The target is a CRISPR type III-associated protein domain-containing protein from Sulfolobaceae.

Target sequence: MKACLFNLKFLTPNGIRIGTKIEGENTIYALKFRDKYVIPSTSWKGMFRRITESVSQSAKYIYGYHDEKESLAGAITISDSLIDAKSVVRPHVTIDRKSKTNLEKSLFSEEIVLTPVVNVKVILRGDDEIFNGWKETLRYLRDLGYFIGQGKSRGIGYIRLDDKESEYAYVSVEEKPKFRSLAEFLGTNE

Starting minibinder sequence: QEFEEELFEAALEILSSNMNGDSREEIIEELRRIFKKRLGEAGFSDEEIEEETEDLVENFQELLD

This is the structural model for those sequences.
């Protein structure tokens, strides 16, 4: 059994949109904790799980599961991400795509966090199969990217893993751990 | 051997429980507290507890940067 800590850096070239609609409001505000924007660990976990399910059979062991016979705690722990950045509130026009009615403009506003990067910490423990599933997940994020949060228009919420600026370290009581470039963990495409 | 794995598991729990913790210093103090507790339970002397605790904490400090 082994454990690693990962400091992941994601590039967010079009900013991010992490918010929830509040009943009765026409503006979707970005989620905040005190005076910083936040990507909750649950938002990260949902994104990671969806990717892992497409590239590995280990997702239930990495993220956990519960059914009528048993439950399993996941092998992964994920931080929140706190973001100290500016935002913009931007109007959003929704076009009704139902074929039987004329389009009706719906004007909503949404808060977009203008950050070029986001960071998240991850601790993963487990066997080689768990680590391989996680590796394939990170390769997907490095090579293809993904969308986090609500809405995907105009590329908002697109993130891509920067493996060269990300890092990982094995956890040990016997030896001093050292952070290494995540590029060494992921290798080149093969 | 088995005691080292107990220390490893305890440290991992502290790190995991404090992923959104306020500061590096708080995590270090939590680690110090659990290591001293486990070393005391294993029968180490007070001097050994202090010395071994600081060695263990030093190893984990690198993970917090």
């Amino acid at each position: 059994m082994k454990a690693c800590l990962f400091n992941l850096k994601f590039l967010t070239p079009n900013g991010i949109r992490i918010g929830t609609k509040i009943e009765g409001e026409n503006t979707i505000y970005a989620l905040k904790f005190r005076d910083k924007y936040v990507i909750p660990s649950t938002s990260w976990k949902g994104m990671f799980r969806r990717i892992t399910e497409s590239v590995s059979q280990s997702a239930k062991y990495i993220y956990g599961y519960h059914d009528e016979k048993e439950s399993l705690a996941g092998a992964i722990t994920i931080s929140d991400s706190l973001i100290d950045a500016k935002s913009v509130v931007r109007p959003h026009v929704t076009i009704d795509r139902k074929s039987k009615t004329n389009l009706e403009k719906s004007l909503f506003s949404e808060e977009i966090v203008l950050t070029p990067v986001v960071n998240v910490k991850v601790i993963l423990r487990g066997d080689d199969e768990i680590f391989n599933g996680w590796k394939e997940t990170l390769r997907y994020l490095r090579d293809l990217g993904y969308f986090i949060g609500q809405g995907k228009s105009r590329g908002i919420g697109y993130i891509r893993l920067d493996d060269k600026e990300s890092e990982y370290a094995y956890v040990s009581v016997e030896e001093k751990p050292k952070f290494r470039s995540l590029a060494e963990f992921l290798g080149t495409n093969e | 051997q088995e005691f080292e794995e107990e220390l490893f598991e305890a440290a991992l729990e502290i790190l995991s429980s404090n992923m959104n913790g306020d500061s590096r210093e708080e995590i270090i103090e939590e680690l110090r507290r659990i290591f001293k507790k486990r070393l005391g339970e294993a029968g180490f002397s007070d001097e050994e507890i202090e010395e071994e605790t600081e060695d263990l904490v030093e190893n984990f400090q690198e993970l917090l940067d």

None of these binders was made or assayed; all structures and effects on binding are predictions.

## Trial 1: R38I+E52R

With R38I+E52R, computed binding rises sharply over the starting design. Neither binder position, 38 in helix 2 or 52 in helix 3, touches the target steadily before or after. Elsewhere, binder Leu56 settles against target Val173, while binder Asn59 loses its hydrogen bond to that residue's backbone. The benefit may be indirect, perhaps through how the helices sit together. This variant becomes the reference, the best design so far, on which new changes are made and judged.

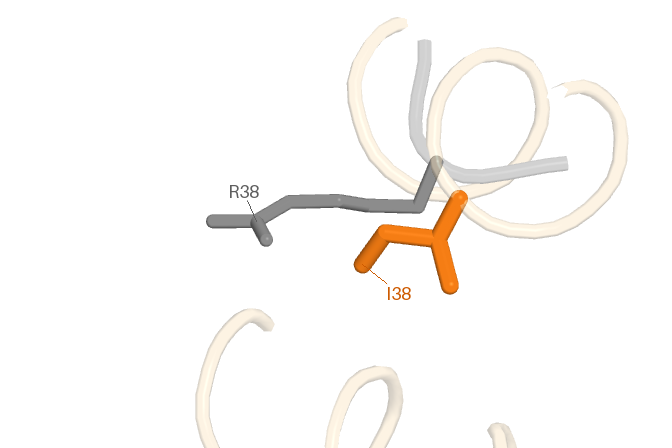
R38I, with no target residue near enough to draw; close-ups show old side chains in gray, new ones in orange and target residues in blue. The close-ups each come from a single predicted structure, whose polar contacts are dashed; a bond that most other predictions lack is treated as absent in the text.

## Trial 2: M19V+N59Y

M19V+N59Y comes out far behind in the prediction. In the reference, the binder's loop residue Met19 lies across target Thr77 to Ser79 and Lys121 to Ile123, and binder Asn59 touches target Lys176. The variant cannot be placed reliably, so its contacts offer no explanation.

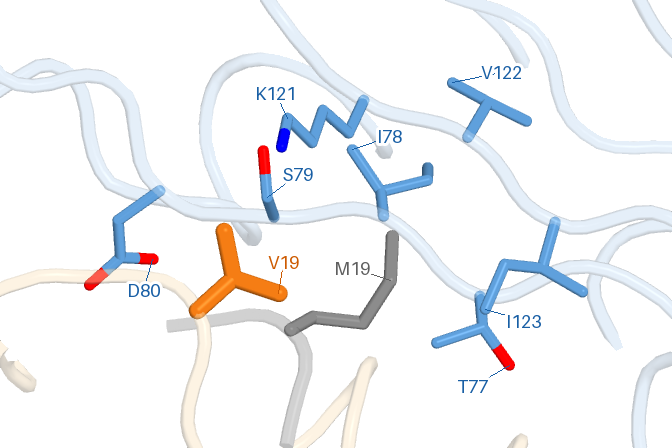
M19V beside target Thr77 to Asp80 and Lys121 to Ile123.

## Trial 3: E4K+N59Y

E4K+N59Y outperforms the reference in silico. In binder helix 1, Glu4 sits near the like charge of target Glu174; lysine turns that likely repulsion into a salt bridge. Binder Tyr59 keeps asparagine's contact with target Lys176, and its larger ring also reaches Val173, Glu175 and Pro177. Either change could contribute, and both are carried forward.

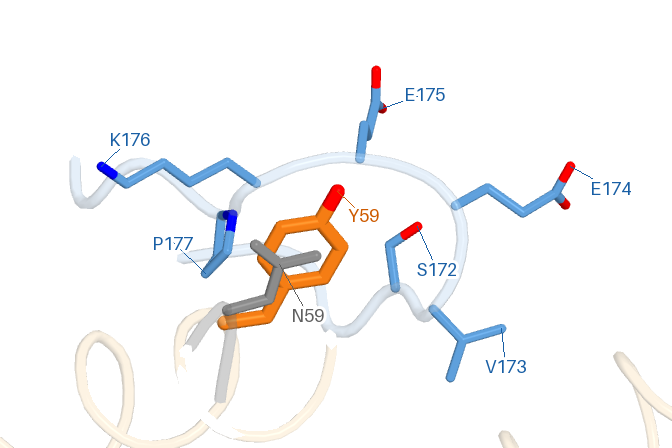
N59Y against the target loop from Ser172 to Pro177.

## Trial 4: L12I+Y59F

L12I+Y59F leaves computed binding about level. Binder Ile12 meets target Ala3, Arg125 and Val171, just as leucine does. Binder Phe59 retains tyrosine's partners and adds target Glu174, suggesting that the ring matters more than the hydroxyl. Neither change is kept.

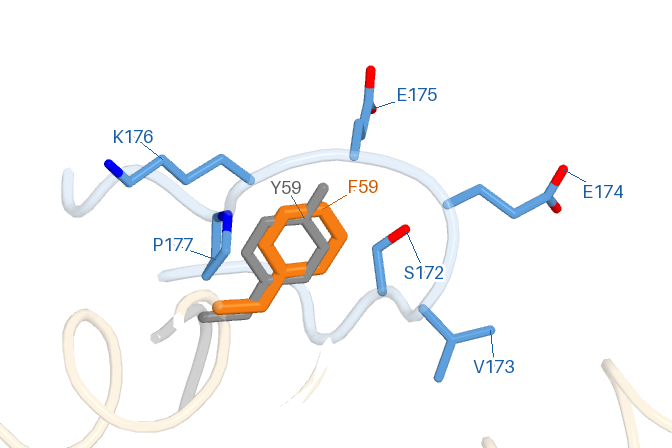
Y59F alongside target Ser172 to Pro177.

## Trial 5: L12A+E62K

L12A+E62K is expected to hurt badly, and the binder's placement becomes uncertain. Alanine removes much of the nonpolar bulk that binder Leu12 sets against target Ala3, Arg125 and Val171. Replacing binder Glu62 with lysine puts a positive charge near target Lys176. Lost packing, repulsion or both could be responsible.

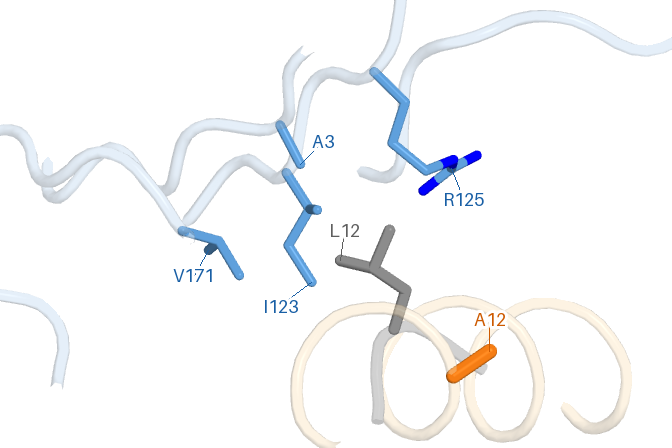
L12A among target Ala3, Ile123, Arg125 and Val171.

## Trial 6: N20Y+F60S

Computed binding drops steeply with N20Y+F60S, and no dependable complex emerges. The binder's loop residue Asn20 hydrogen-bonds to both the backbone and side chain of target Asp80, a geometry tyrosine is unlikely to reproduce. Binder Phe60 covers target Val171 and Val173, which a small, polar serine would probably leave exposed.

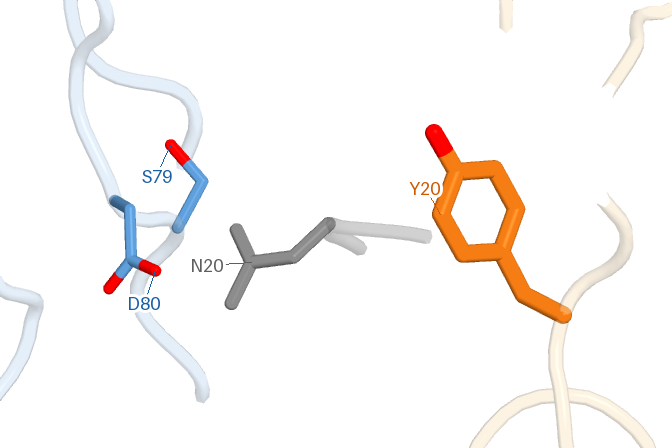
N20Y overlaid on the reference pose, near target Ser79 and Asp80.

## Trial 7: S16E+M19V

S16E+M19V comes out ahead in the prediction. Binder Ser16 touches only target Thr77; the longer glutamate also reaches target Ile123 and forms a salt bridge with Arg125. Binder Val19 gives up methionine's contacts with target Val122 and Ile123 but keeps the rest. The new charge pair plausibly helps, though its effect is not isolated. Both changes enter the reference, which now includes the very pair that fell behind in trial 2, so context appears to matter.

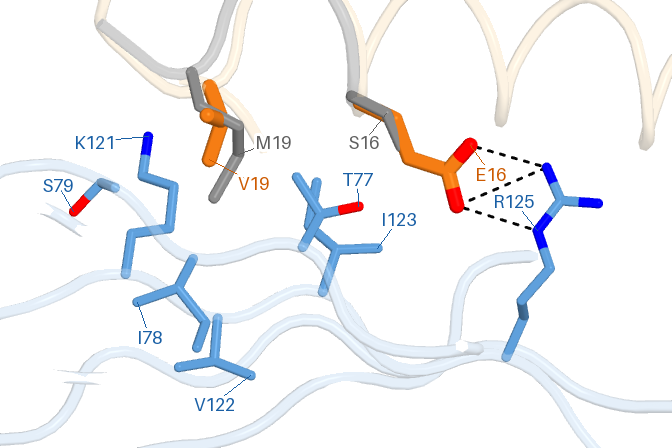
S16E+M19V with target Thr77 to Ser79, Lys121 to Ile123, and Arg125.

## Trial 8: E16Y+L63E

E16Y+L63E underperforms by a wide margin in silico, with no reliable placement. Tyrosine cannot replace binder Glu16's salt bridge to target Arg125. Near the end of helix 3, binder Leu63 rests against target Val171, Pro177 and Phe179, a hydrophobic patch where burying a carboxylate would probably be costly.

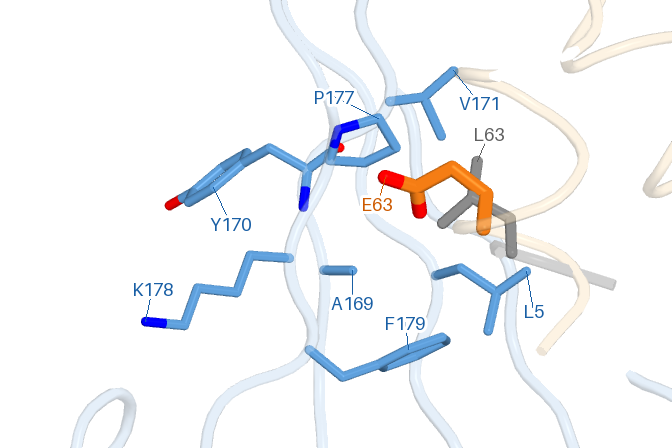
L63E overlaid on the reference pose, near target Leu5, Val171, Pro177 and Phe179.

## Trial 9: K4I+E9Y

The prediction puts K4I+E9Y far behind. Uncharged side chains cannot sustain the salt bridges from binder Lys4 to target Glu174 and from binder Glu9 to target Arg125. Without a trustworthy model of the complex, it is unclear whether lost charge or the new side chains' shapes matter more.

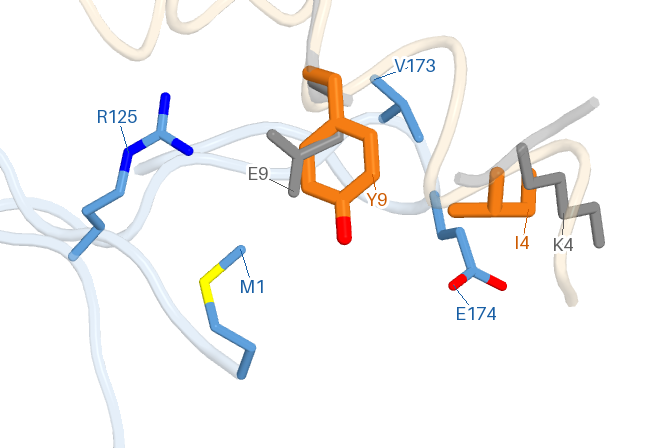
K4I+E9Y overlaid on the reference pose, with target Met1, Arg125, Val173 and Glu174.

## Trial 10: K4E+E16A

K4E+E16A sends computed binding sharply down and leaves the pose unresolved. Binder Glu4 would again face the negative charge of target Glu174, while binder Ala16 cannot pair with target Arg125. Earlier designs dock with Glu4 and Ser16, so these charge effects may be only part of the explanation.

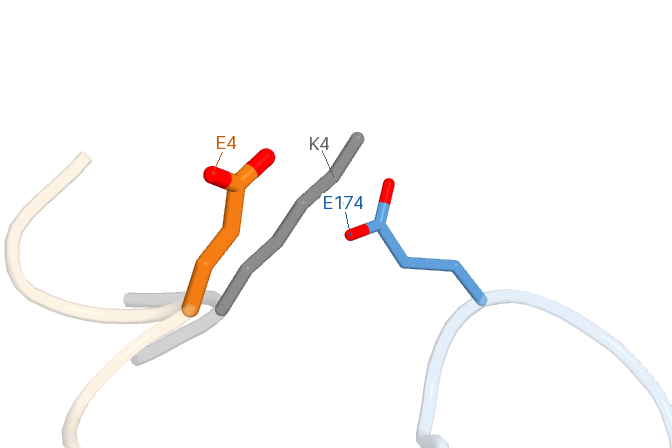
K4E overlaid on the reference pose, beside target Glu174.

## Trial 11: V19D+F60W

V19D+F60W is expected to hurt considerably, and yields no convincing pose. Aspartate would bring a strongly hydrated charge to where binder Val19 nestles against target Thr77 to Ser79 and Lys121. Tryptophan preserves binder Phe60's aromatic character but may be too bulky against target Val171 and Val173.

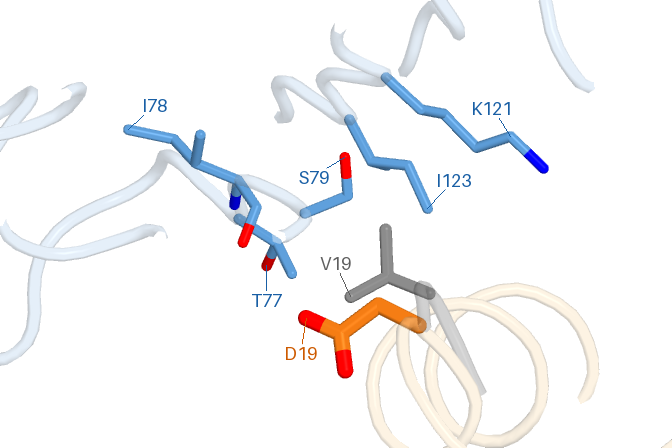
V19D overlaid on the reference pose, with target Thr77 to Ser79, Lys121 and Ile123.

## Trial 12: E9R+E16Y

In silico, E9R+E16Y greatly underperforms the reference. Binder Glu9 and Glu16 both pair with target Arg125; these changes remove its acidic partners and put another arginine nearby. That could explain the drop, although the variant's position is too uncertain to read new contacts.

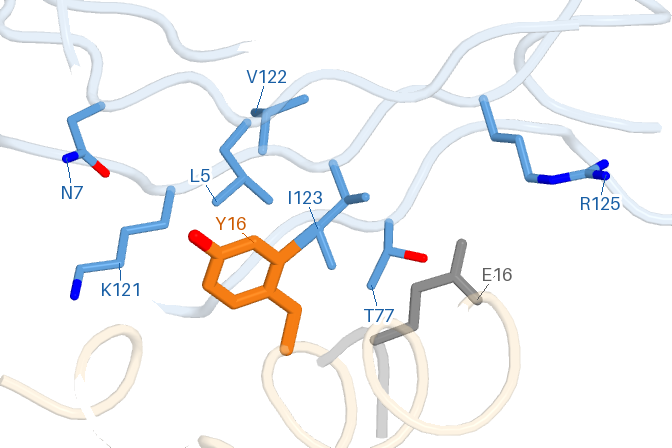
E16Y near target Thr77, Ile123 and Arg125.

## Trial 13: E9K+L56I

E9K+L56I comes out roughly even in the prediction. Binder Lys9 loses glutamate's salt bridge to target Arg125 and only grazes target Met1, while binder Ile56 keeps leucine's contact with target Val173. Helix 3 gains some contacts and loses others, including binder Glu58's salt bridge to target Lys176. Binder Glu9 thus seems dispensable here, perhaps because Glu16 still pairs with the arginine. The reference is unchanged.

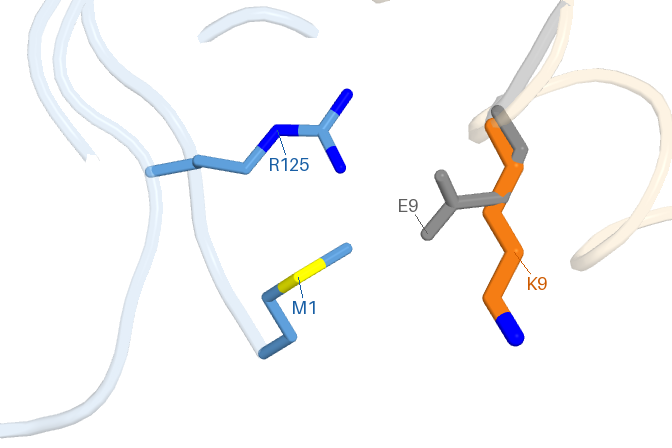
E9K with target Met1 and Arg125.

## Trial 14: L7M+E16P

Computed binding falls a long way with L7M+E16P, and the binder finds no clear position. Methionine could plausibly preserve binder Leu7's nonpolar contact with target Val173. Proline is the likelier cause, since it removes binder Glu16's pairing with target Arg125 and lacks the backbone NH that helps hold a helix together.

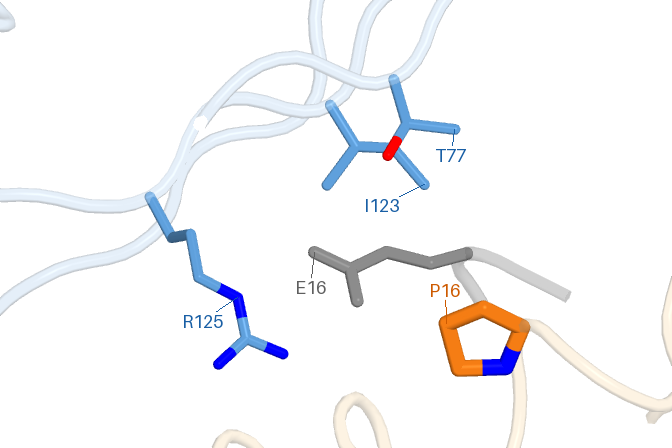
E16P overlaid on the reference pose, near target Thr77, Ile123 and Arg125.

## Trial 15: E16A+N20I

E16A+N20I lands far behind in the prediction, without a credible complex. Alanine lacks the charge that binder Glu16 offers target Arg125, and isoleucine lacks the amide that binder Asn20 offers target Asp80. Nonpolar replacements probably leave these polar partners unsatisfied.

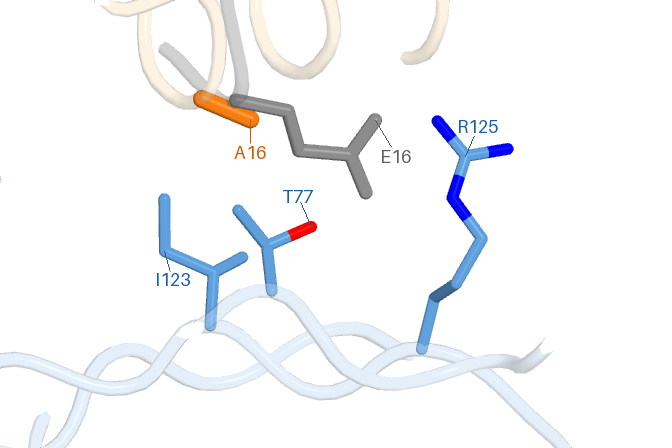
E16A overlaid on the reference pose, facing target Thr77, Ile123 and Arg125.

## Trial 16: K4R+F8Y

K4R+F8Y is expected to hurt greatly. Despite its positive charge, binder Arg4 merely brushes target Val173 and Glu174, losing lysine's salt bridge. Binder Tyr8 stays against target Val171 and Val173 but trades phenylalanine's packing with target Met1 and Ala3 for a hydrogen bond to the Ala3 backbone. Binder Asn20 also loses its bond to the side chain of target Asp80. Even conservative changes apparently can disturb the fit.

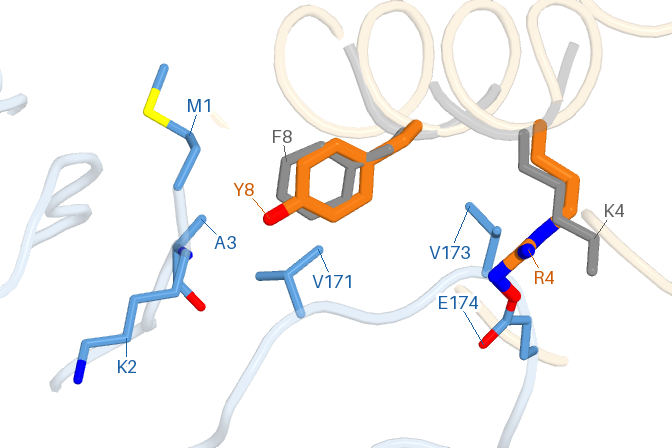
K4R+F8Y with target Met1 to Ala3, Val171, Val173 and Glu174.

## Trial 17: K4N+L63I

K4N+L63I underperforms heavily in silico, and its placement is doubtful. Short, neutral asparagine cannot reproduce binder Lys4's salt bridge with target Glu174. Isoleucine branches closer to the backbone than binder Leu63 and may fit target Val171, Pro177 and Phe179 less well.

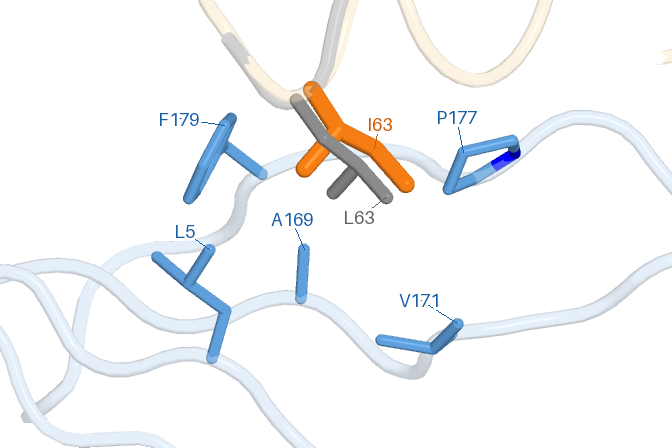
L63I overlaid on the reference pose, near target Leu5, Val171, Pro177 and Phe179.

## What the predictions favor

The best design is that of trial 7, which carries E4K+S16E+M19V+R38I+E52R+N59Y. It comes out far ahead of the start in the prediction, with a confidently modelled interface.

Final sequence: QEFKEELFEAALEILESNVNGDSREEIIEELRRIFKKILGEAGFSDEEIEERTEDLVEYFQELLD

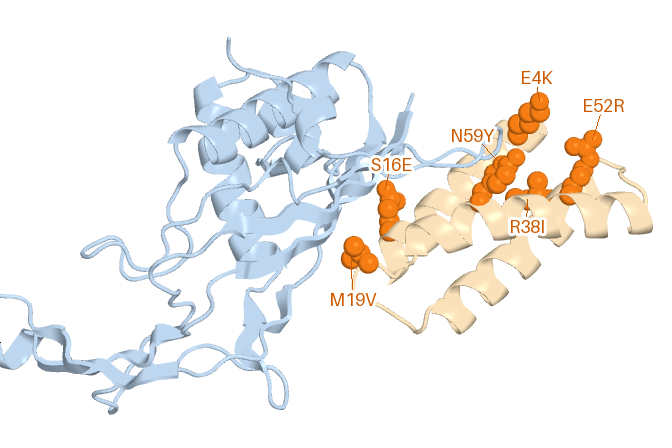
The final complex, with the target pale blue, the binder pale orange and side chains that differ from the start as orange spheres.

Because changes come in pairs, preferences at single positions are inferences. The predictions favor a hydrophobic center over target Val171 and Val173, supplied by binder Leu7, Phe8, Leu12, Leu15, Leu56, Phe60 and Leu63, with an aromatic ring at 59 along the same target loop. Isoleucine is tolerated at binder positions 12 and 56, and either tyrosine or phenylalanine at 59.

Around that center, they favor binder Lys4 facing target Glu174, binder Glu16 facing target Arg125, and binder Asn20 hydrogen-bonding to target Asp80, with a nonpolar residue at binder position 19. Binder Glu58 and Glu62 pair with target Lys176, though the Glu58 bridge, like that of binder Glu9, appears expendable. Binder Ile38 and Arg52 are favored as a pair despite making no steady target contact.

The predictions disfavor variants that replace the binder's Lys4, Glu16 or Asn20, shrink Leu12, alter Phe8, Phe60 or Leu63, put an acid at 19 or a lysine at 62, or introduce proline at 16 in helix 1.